A leucine near the end of the target's chain sat where two parts of the starting binder, a strand and a helix, came together. The target was a bacterial leucine-rich repeat domain-containing protein, and the design was a 94-residue minibinder. All structures and binding effects described here came from computation, and none was measured.

Target sequence: MERNEAYREAEQKIEAARRSGAKELDLSVRRGGYKTPKLTALPESLGQFTQLQSLNLTNNQLTTLPEWLGQLTQLQSLNLSTN

Starting binder sequence: GEKVRFSKLPLPSGKQKIIINGIDYEVRIRKEKIGKFVFLIFTLETKDKKSPPFYAEAVYEFDNEKEAEEFKDRTKRKADRLFNSVVRVLRRRQ

Co-folded model of the target and the binder:
Amino acid sequence: MERNEAYREAEQKIEAARRSGAKELDLSVRRGGYKTPKLTALPESLGQFTQLQSLNLTNNQLTTLPEWLGQLTQLQSLNLSTN
Amino acid sequence: GEKVRFSKLPLPSGKQKIIINGIDYEVRIRKEKIGKFVFLIFTLETKDKKSPPFYAEAVYEFDNEKEAEEFKDRTKRKADRLFNSVVRVLRRRQ
Repeated sequence: MERNEAYREAEQKIEAARRSGAKELDLSVRRGGYKTPKLTALPESLGQFTQLQSLNLTNNQLTTLPEWLGQLTQLQSLNLSTN
Repeated sequence: GEKVRFSKLPLPSGKQKIIINGIDYEVRIRKEKIGKFVFLIFTLETKDKKSPPFYAEAVYEFDNEKEAEEFKDRTKRKADRLFNSVVRVLRRRQ
């Protein structure tokens, strides 16, 4: 269940951003209607993205964040709007 | 394009000092309703000012201003959750 389309899309975005050396990652879900898939869990591969400085998780269904997110020691900005 | 969720309008500030893993932080908390939006913004800065501030936000958009006002009065739980999430991130740092 946690591996819905939003989860798979997030995995693809994480990998692409990590390989490109990006410091910002946008995993927000656009408002596309009531049936747009939303994240209920973060892909664990995000924990390997140690250069990340900014993470946007807007408009998902994340009620808590996993403790491994602390591995992102360069993270300086977190957006949890509409969660 | 217009980015309403990034409005940084001034708010009456709440400042607190907290210690996470022996490191002193100053926490500034902004909570504001603007129209149909409610903003919760946390800025955490080490006391020695040698690191960039940590910024965390949660912006909630409602269908109308009445719903936003009702949510603003009941935001404590959401603010606590955002703050605890930030503390968890910072706790794992040296």

That leucine was target L80. The binder's fourth strand ran alongside it, with Y55, E57 and V59 forming backbone hydrogen bonds to target Q76, L78, L80 and T82. The binder's helix lay against L80 and continued across the target's L65 to L75 stretch. A script chose the edits, and each mutant was built from the current lead and compared with it.

The first mutant changed F to L at position 6, a loop residue with no stable target contact. Predicted binding was essentially unchanged, and the starting design stayed the current lead. L6 also stayed clear of the target. Elsewhere, binder R88 gained a hydrogen bond to the backbone of target L65, while binder K78 lost its bond to N83.

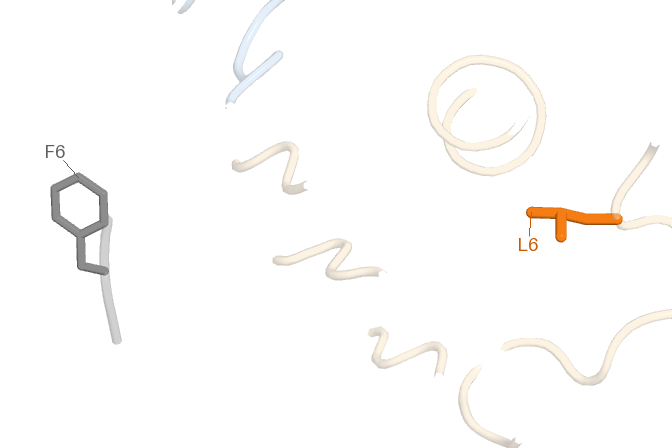
F to L at position 6, with the old binder laid onto the new pose, the old side chain gray and the new one orange; target residues, blue in these close-ups, are too distant to be drawn. The close-ups each come from a single predicted structure, whose polar contacts are dashed; a bond that most other predictions lack is treated as absent in the text.

The next mutant paired R to Q at position 5 with R to E at position 92. R5 lay in a loop without regular target contact, whereas R92, on the helix, touched target G70 and held E67 through a salt bridge and a bond to its backbone. The pair underperformed in silico and was dropped. No reliable pose emerged. Repulsion between the new glutamate and E67 was a plausible cause, although the edits were not separated.

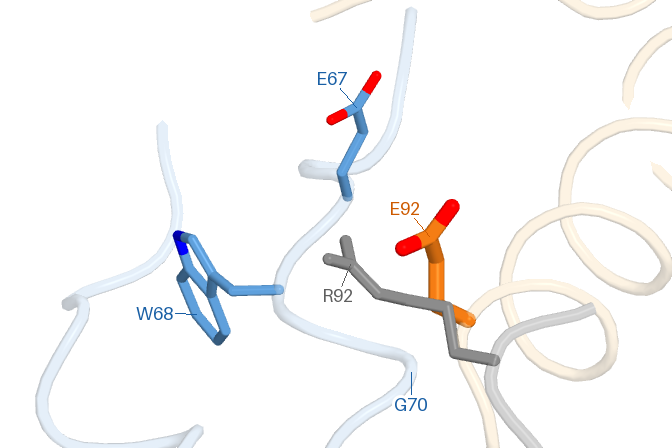
R to E at position 92, with target E67, W68 and G70.

R to H at position 93 altered the end of the helix, where the arginine rested on target T73 and hydrogen-bonded to the backbone of L72 and L75. This edit was predicted to impair binding and was not kept. The binder could not be placed with confidence. A short, rigid ring may have fitted poorly against that stretch of target backbone.

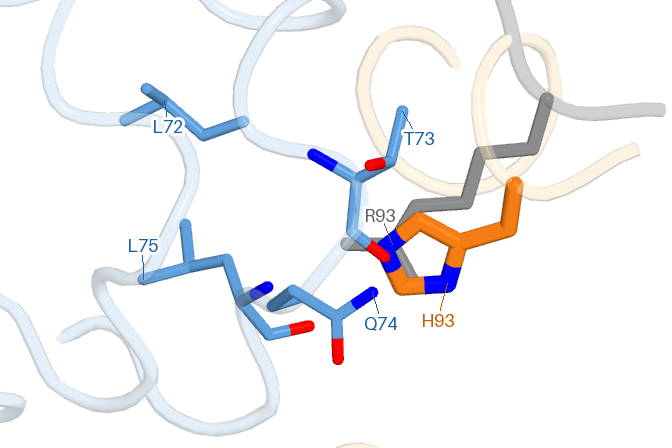
R to H at position 93, with target L72, T73, Q74 and L75.

Earlier in the helix, L to E at position 82 replaced a side chain that lay against target L80. The predicted effect was negative, so the leucine stayed. The mutant's pose was uncertain, but the chemistry suggested a reason: a carboxylate beside a leucine would give up water without finding a polar partner.

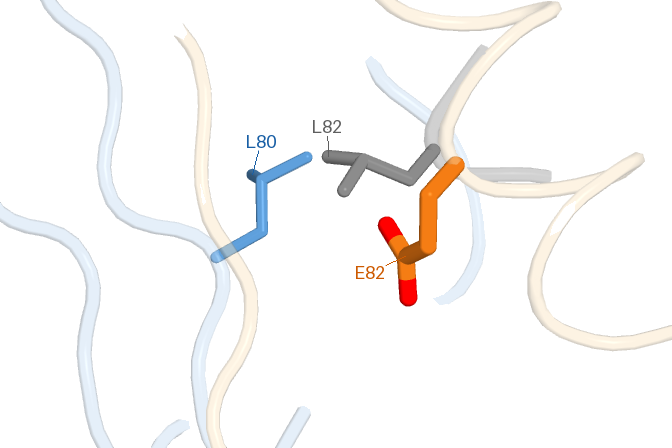
L to E at position 82, with target L80.

One helical turn along, S to E at position 85 changed a small residue in contact with target L65. The mutant underperformed the current lead in silico and was set aside. It yielded no dependable model of the complex. Glutamate was probably too long, too charged or both for a spot that faced a leucine.

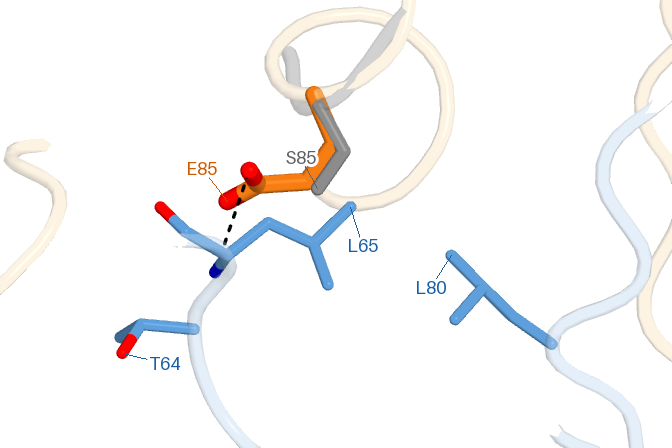
S to E at position 85, with target T64, L65 and L80.

On the pairing strand, Y to W at position 55 enlarged a residue whose backbone bonded to target Q76 and L78. Binding was predicted to suffer, and the tyrosine was retained. No clear binding mode was found. Tryptophan could in principle have made the same backbone bonds, so the contacts did not explain the loss.

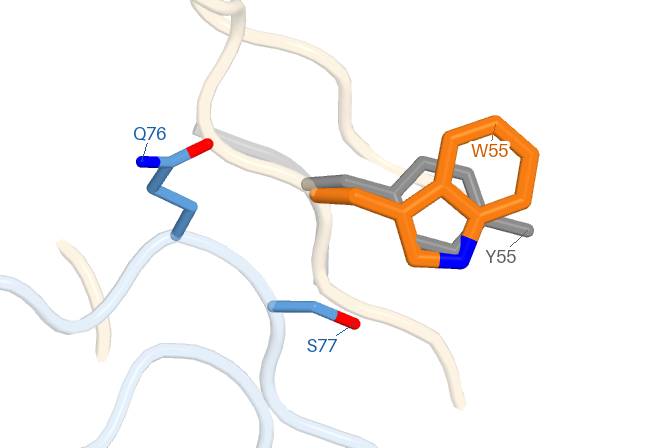
Y to W at position 55, with target Q76 and S77.

Another mutant combined F to N at position 54 with Y to T at position 55. F54 had leaned on target Q76 and L78, next to the backbone bonds of Y55. Together the edits had a negative predicted effect, and neither was carried forward. The placement of the binder became unreliable. Losing the aromatic cover over L78 may have contributed, but the cost could not be assigned to either edit.

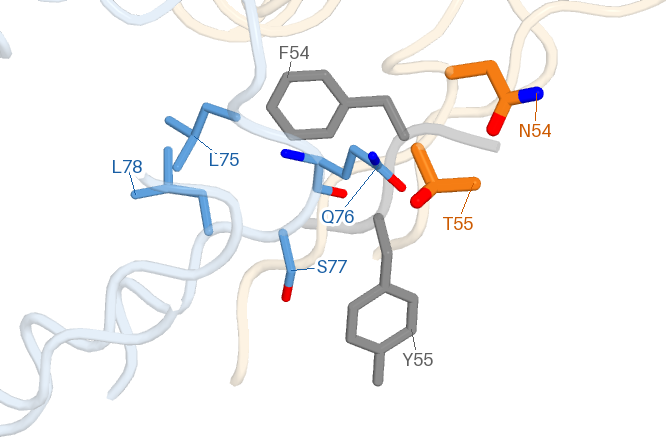
F to N at position 54 and Y to T at position 55, with the mutant laid onto the earlier design's pose beside target L75, Q76, S77 and L78.

T to S at position 46 removed a methyl group from a residue on the third strand that had no lasting target contact. This mutant outperformed the starting design by a wide margin in silico and became the current lead. S46 made no direct contact either, but the helix contacts changed. Binder R81 bonded to the backbone of target L62, R88 formed a salt bridge with E67, and V89 met L75, while S85 lost L65 and R93 lost its bond to L72. The edit may have acted indirectly, through how the binder settled against the target.

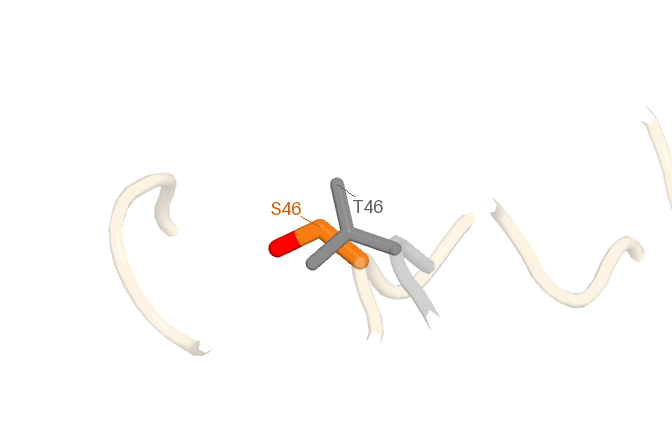
T to S at position 46, with no target residue near enough to be drawn.

R to E at position 81 was then tested with R to Q at position 93. In the current lead, R81 touched target N83 and bonded to the backbone of L62 and N83, while R93 touched T73 and bonded to the backbone of T73 and L75. The combination was predicted to impair binding severely and was discarded. It gave no trustworthy pose. Glutamate could not have donated hydrogen bonds to backbone carbonyls as arginine did, which made position 81 a suspect, though its effect was not isolated.

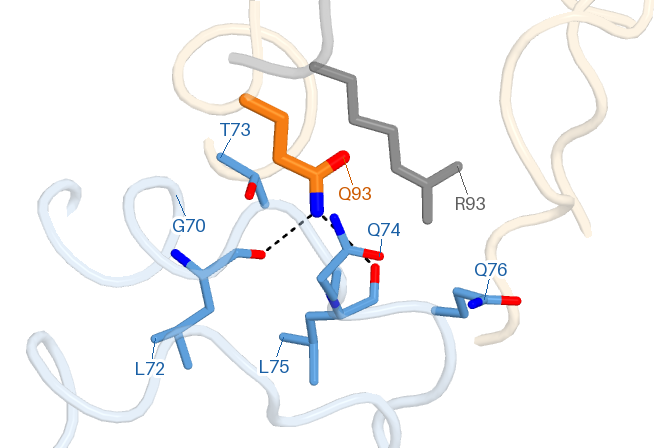
R to Q at position 93, with target G70, L72, T73, Q74, L75 and Q76.

R to L at position 92 made a nonpolar residue of an arginine that now lay against target G70 and Q71. The predicted effect was strongly negative, and the arginine remained. L92 touched E67 and G70, and binder S85 and V89 picked up L65 and L69. However, binder F54, A58 and K78 lost their contacts with S77, L80 and N83, respectively. As with the earlier glutamate, the edit removed a positive charge near acidic E67, a possible common cause even though R92 had no salt bridge in this lead.

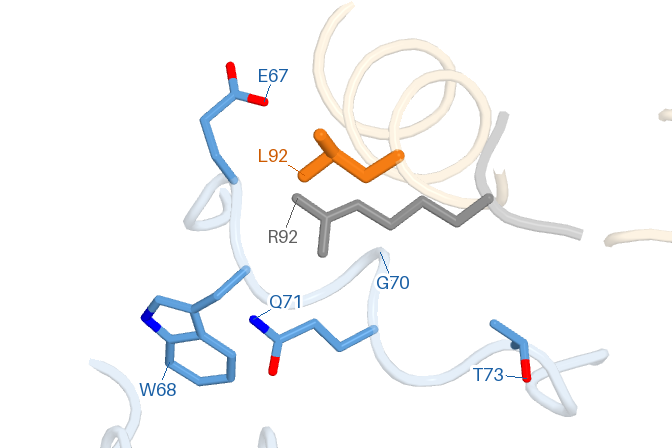
R to L at position 92, with target E67, W68, G70, Q71 and T73.

Back on the pairing strand, A to R at position 58 replaced a methyl group that sat against target L80. In silico, the mutant underperformed by a large margin and was not pursued. Its pose could not be established. A long, charged side chain probably had no room where the strand and helix closed around L80.

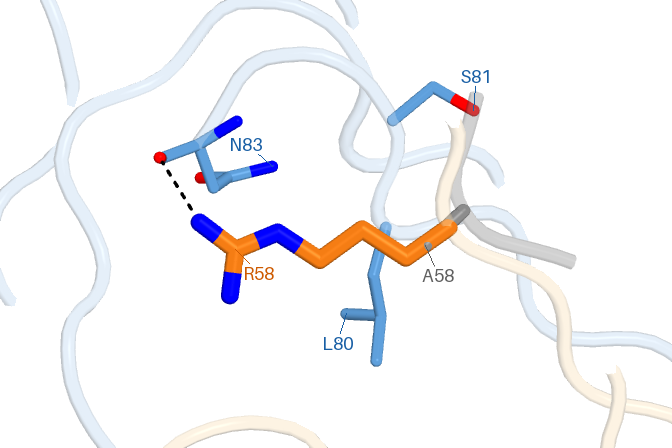
A to R at position 58, with target L80, S81 and N83.

The following mutant carried K to Y at position 3, in a loop, and I to L at position 18, in the first strand. Neither original residue had a persistent target contact. The pair was predicted to improve binding, and both edits entered the current lead alongside S46. Y3 and L18 also stayed off the target, and binder R93 stopped resting on T73. The contacts offered no explanation, and neither edit could be credited alone.

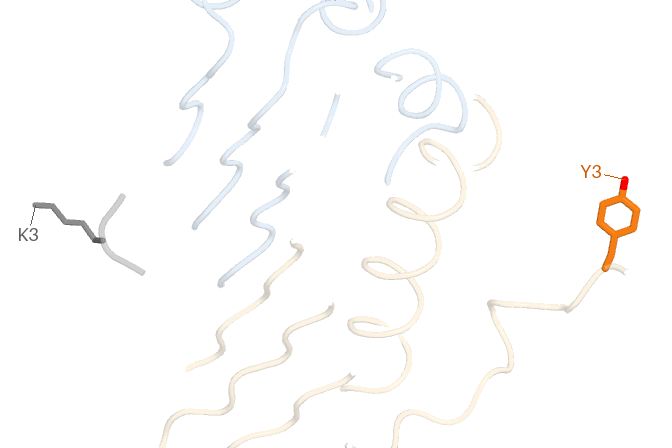
K to Y at position 3, with the old binder laid onto the new pose and no target residue within drawing distance.

F to K at position 37 exchanged an aromatic residue for a charged one on the third strand, where the phenylalanine had no steady hold on the target. The predicted effect was large and positive, making this mutant the current lead. K37 did not engage the target itself. Binder P53 took over from P52 against target Q76, and R81 and L82 both reached T64, while F54 lost S77 and E57 lost a hydrogen bond to N79. Lysine may have suited the binder's own surface better, but the gain had no direct explanation at the interface.

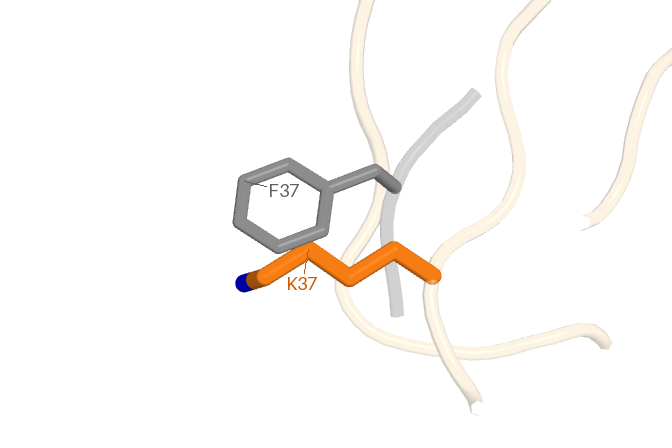
F to K at position 37, with the old binder laid onto the new pose and no target residue close enough to show.

Both A to R at position 56 and V to F at position 59 enlarged residues on the pairing strand. A56 had touched target L78, and the backbone of V59 had bonded to S81 and T82. This mutant heavily underperformed in silico and was abandoned. R56 touched L75 and bonded to its backbone, while F59 lay on N79 and paired with S81 instead of T82. Binder L82 gained L65, but F54 lost L75, Q76 and L78. The pattern suggested that the added bulk, from either edit or both, had pushed the strand out of alignment.

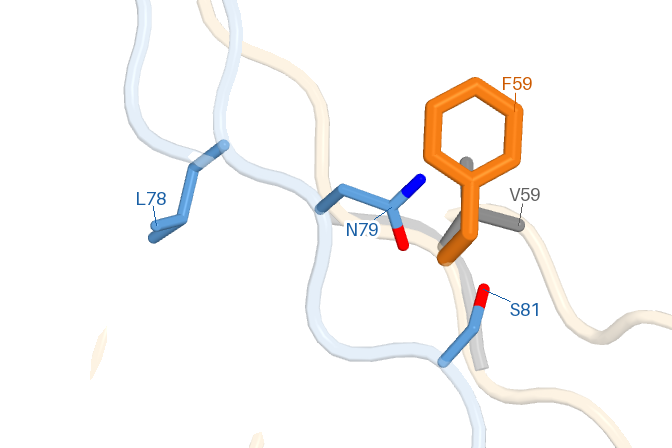
V to F at position 59, with the old binder laid onto the new pose near target L78, N79 and S81.

V to T at position 59 was tried alone, at the residue whose backbone held target S81 and T82. The predicted effect was neutral, and the current lead stood. T59 kept the same bonds, probably because threonine closely matched valine's size and branched, strand-friendly shape.

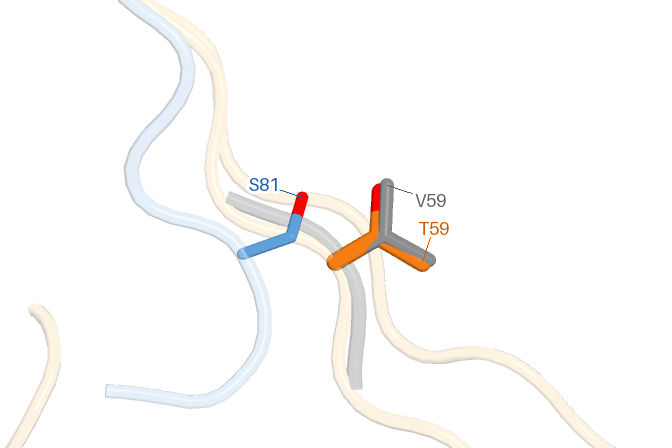
V to T at position 59, with target S81.

V to T at position 59 then appeared together with R to T at position 93. Besides the backbone bonds of V59, this involved the contacts of R93 with target G70 and T73 and its bonds to the backbone of T73 and L75. The mutant performed on a par with the current lead in silico and was not adopted. T59 paired as before, while T93 still touched G70 and T73 and bonded to the backbone of G70. Arginine therefore seemed dispensable in this background, with a small hydroxyl side chain perhaps fitting where histidine had not.

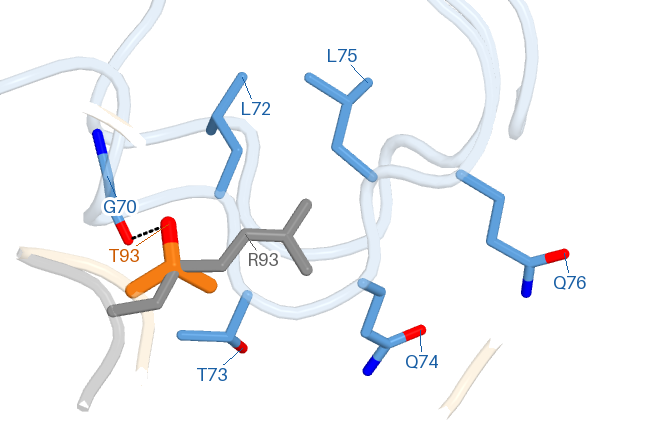
R to T at position 93, with target G70, L72, T73, Q74, L75 and Q76.

E to I at position 61 replaced the glutamate that formed a salt bridge with target R31 at the end of the pairing strand. Predicted binding hardly moved, and the glutamate stayed. I61 made no sustained target contact. The salt bridge apparently contributed little, perhaps because it was peripheral and exposed to water.

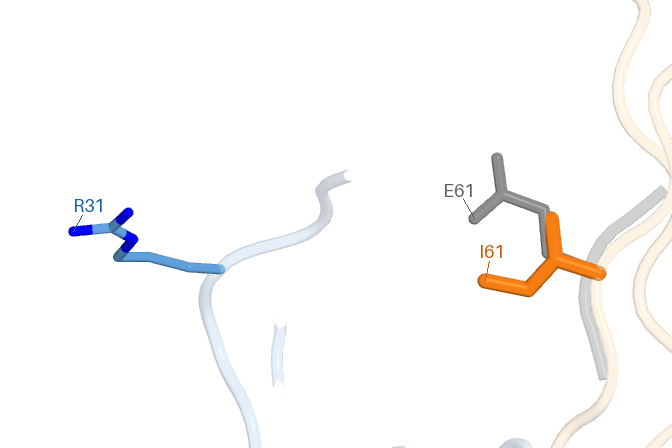
E to I at position 61, with target R31.

Y to R at position 60 was combined with R to Y at position 88. Y60 had rested on target T82, and R88 had lain against E67 and formed a salt bridge with it. The edits made no appreciable difference in silico, leaving the current lead in place. R60 did not stay in touch with the target, Y88 touched E67 without the charge pairing, and binder R93 lost its bond to the backbone of T73. Those interactions looked expendable, unless the edits had offset each other.

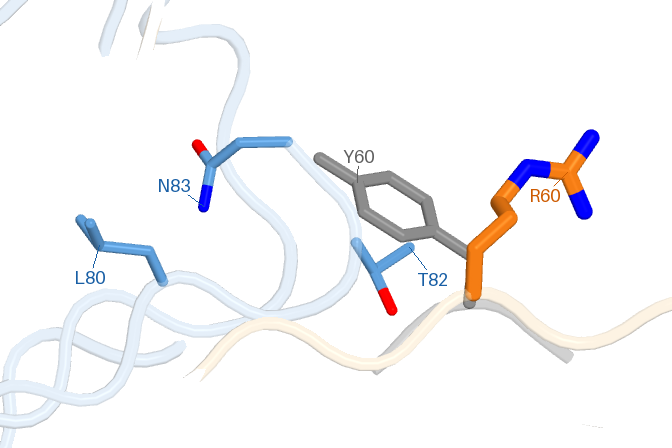
Y to R at position 60, with target L80, T82 and N83.

The best design overall carried K to Y at position 3, I to L at position 18, F to K at position 37 and T to S at position 46. It far outperformed the starting binder in silico, with a confidently modelled interface, although none of the retained edits made steady contact with the target.

Final binder sequence: GEYVRFSKLPLPSGKQKLIINGIDYEVRIRKEKIGKKVFLIFTLESKDKKSPPFYAEAVYEFDNEKEAEEFKDRTKRKADRLFNSVVRVLRRRQ

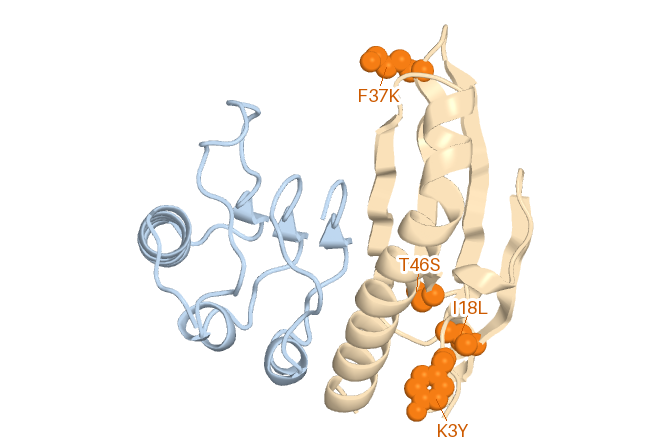
The whole final complex, with the target pale blue, the binder pale orange and the side chains that differ from the start as orange spheres.

For this target, the predictions favored a binder strand paired with the Q76 to T82 edge through the backbone of positions 55, 57 and 59. That strand did best with aromatic F54 over target L75, Q76 and L78, tyrosine at 55, and small alanines at 56 and 58 facing L78 and L80. Either valine or threonine served at 59. Added bulk along the strand was disfavored, with the clearest evidence at 55 and 58.

On the helix, the predictions favored nonpolar L82 against target L80 and T64, and small, uncharged S85 against L65, with V89 covering L69. Arginine was preferred at 92 near E67, and R81 seemed worth keeping on less direct evidence. Position 93 accepted arginine or threonine but not histidine. Glutamate on this helix face and leucine at 92 were choices to avoid, whereas positions 60, 61 and 88 appeared tolerant. The predicted gains came from preserving the central strand and helix contacts while editing residues away from the interface.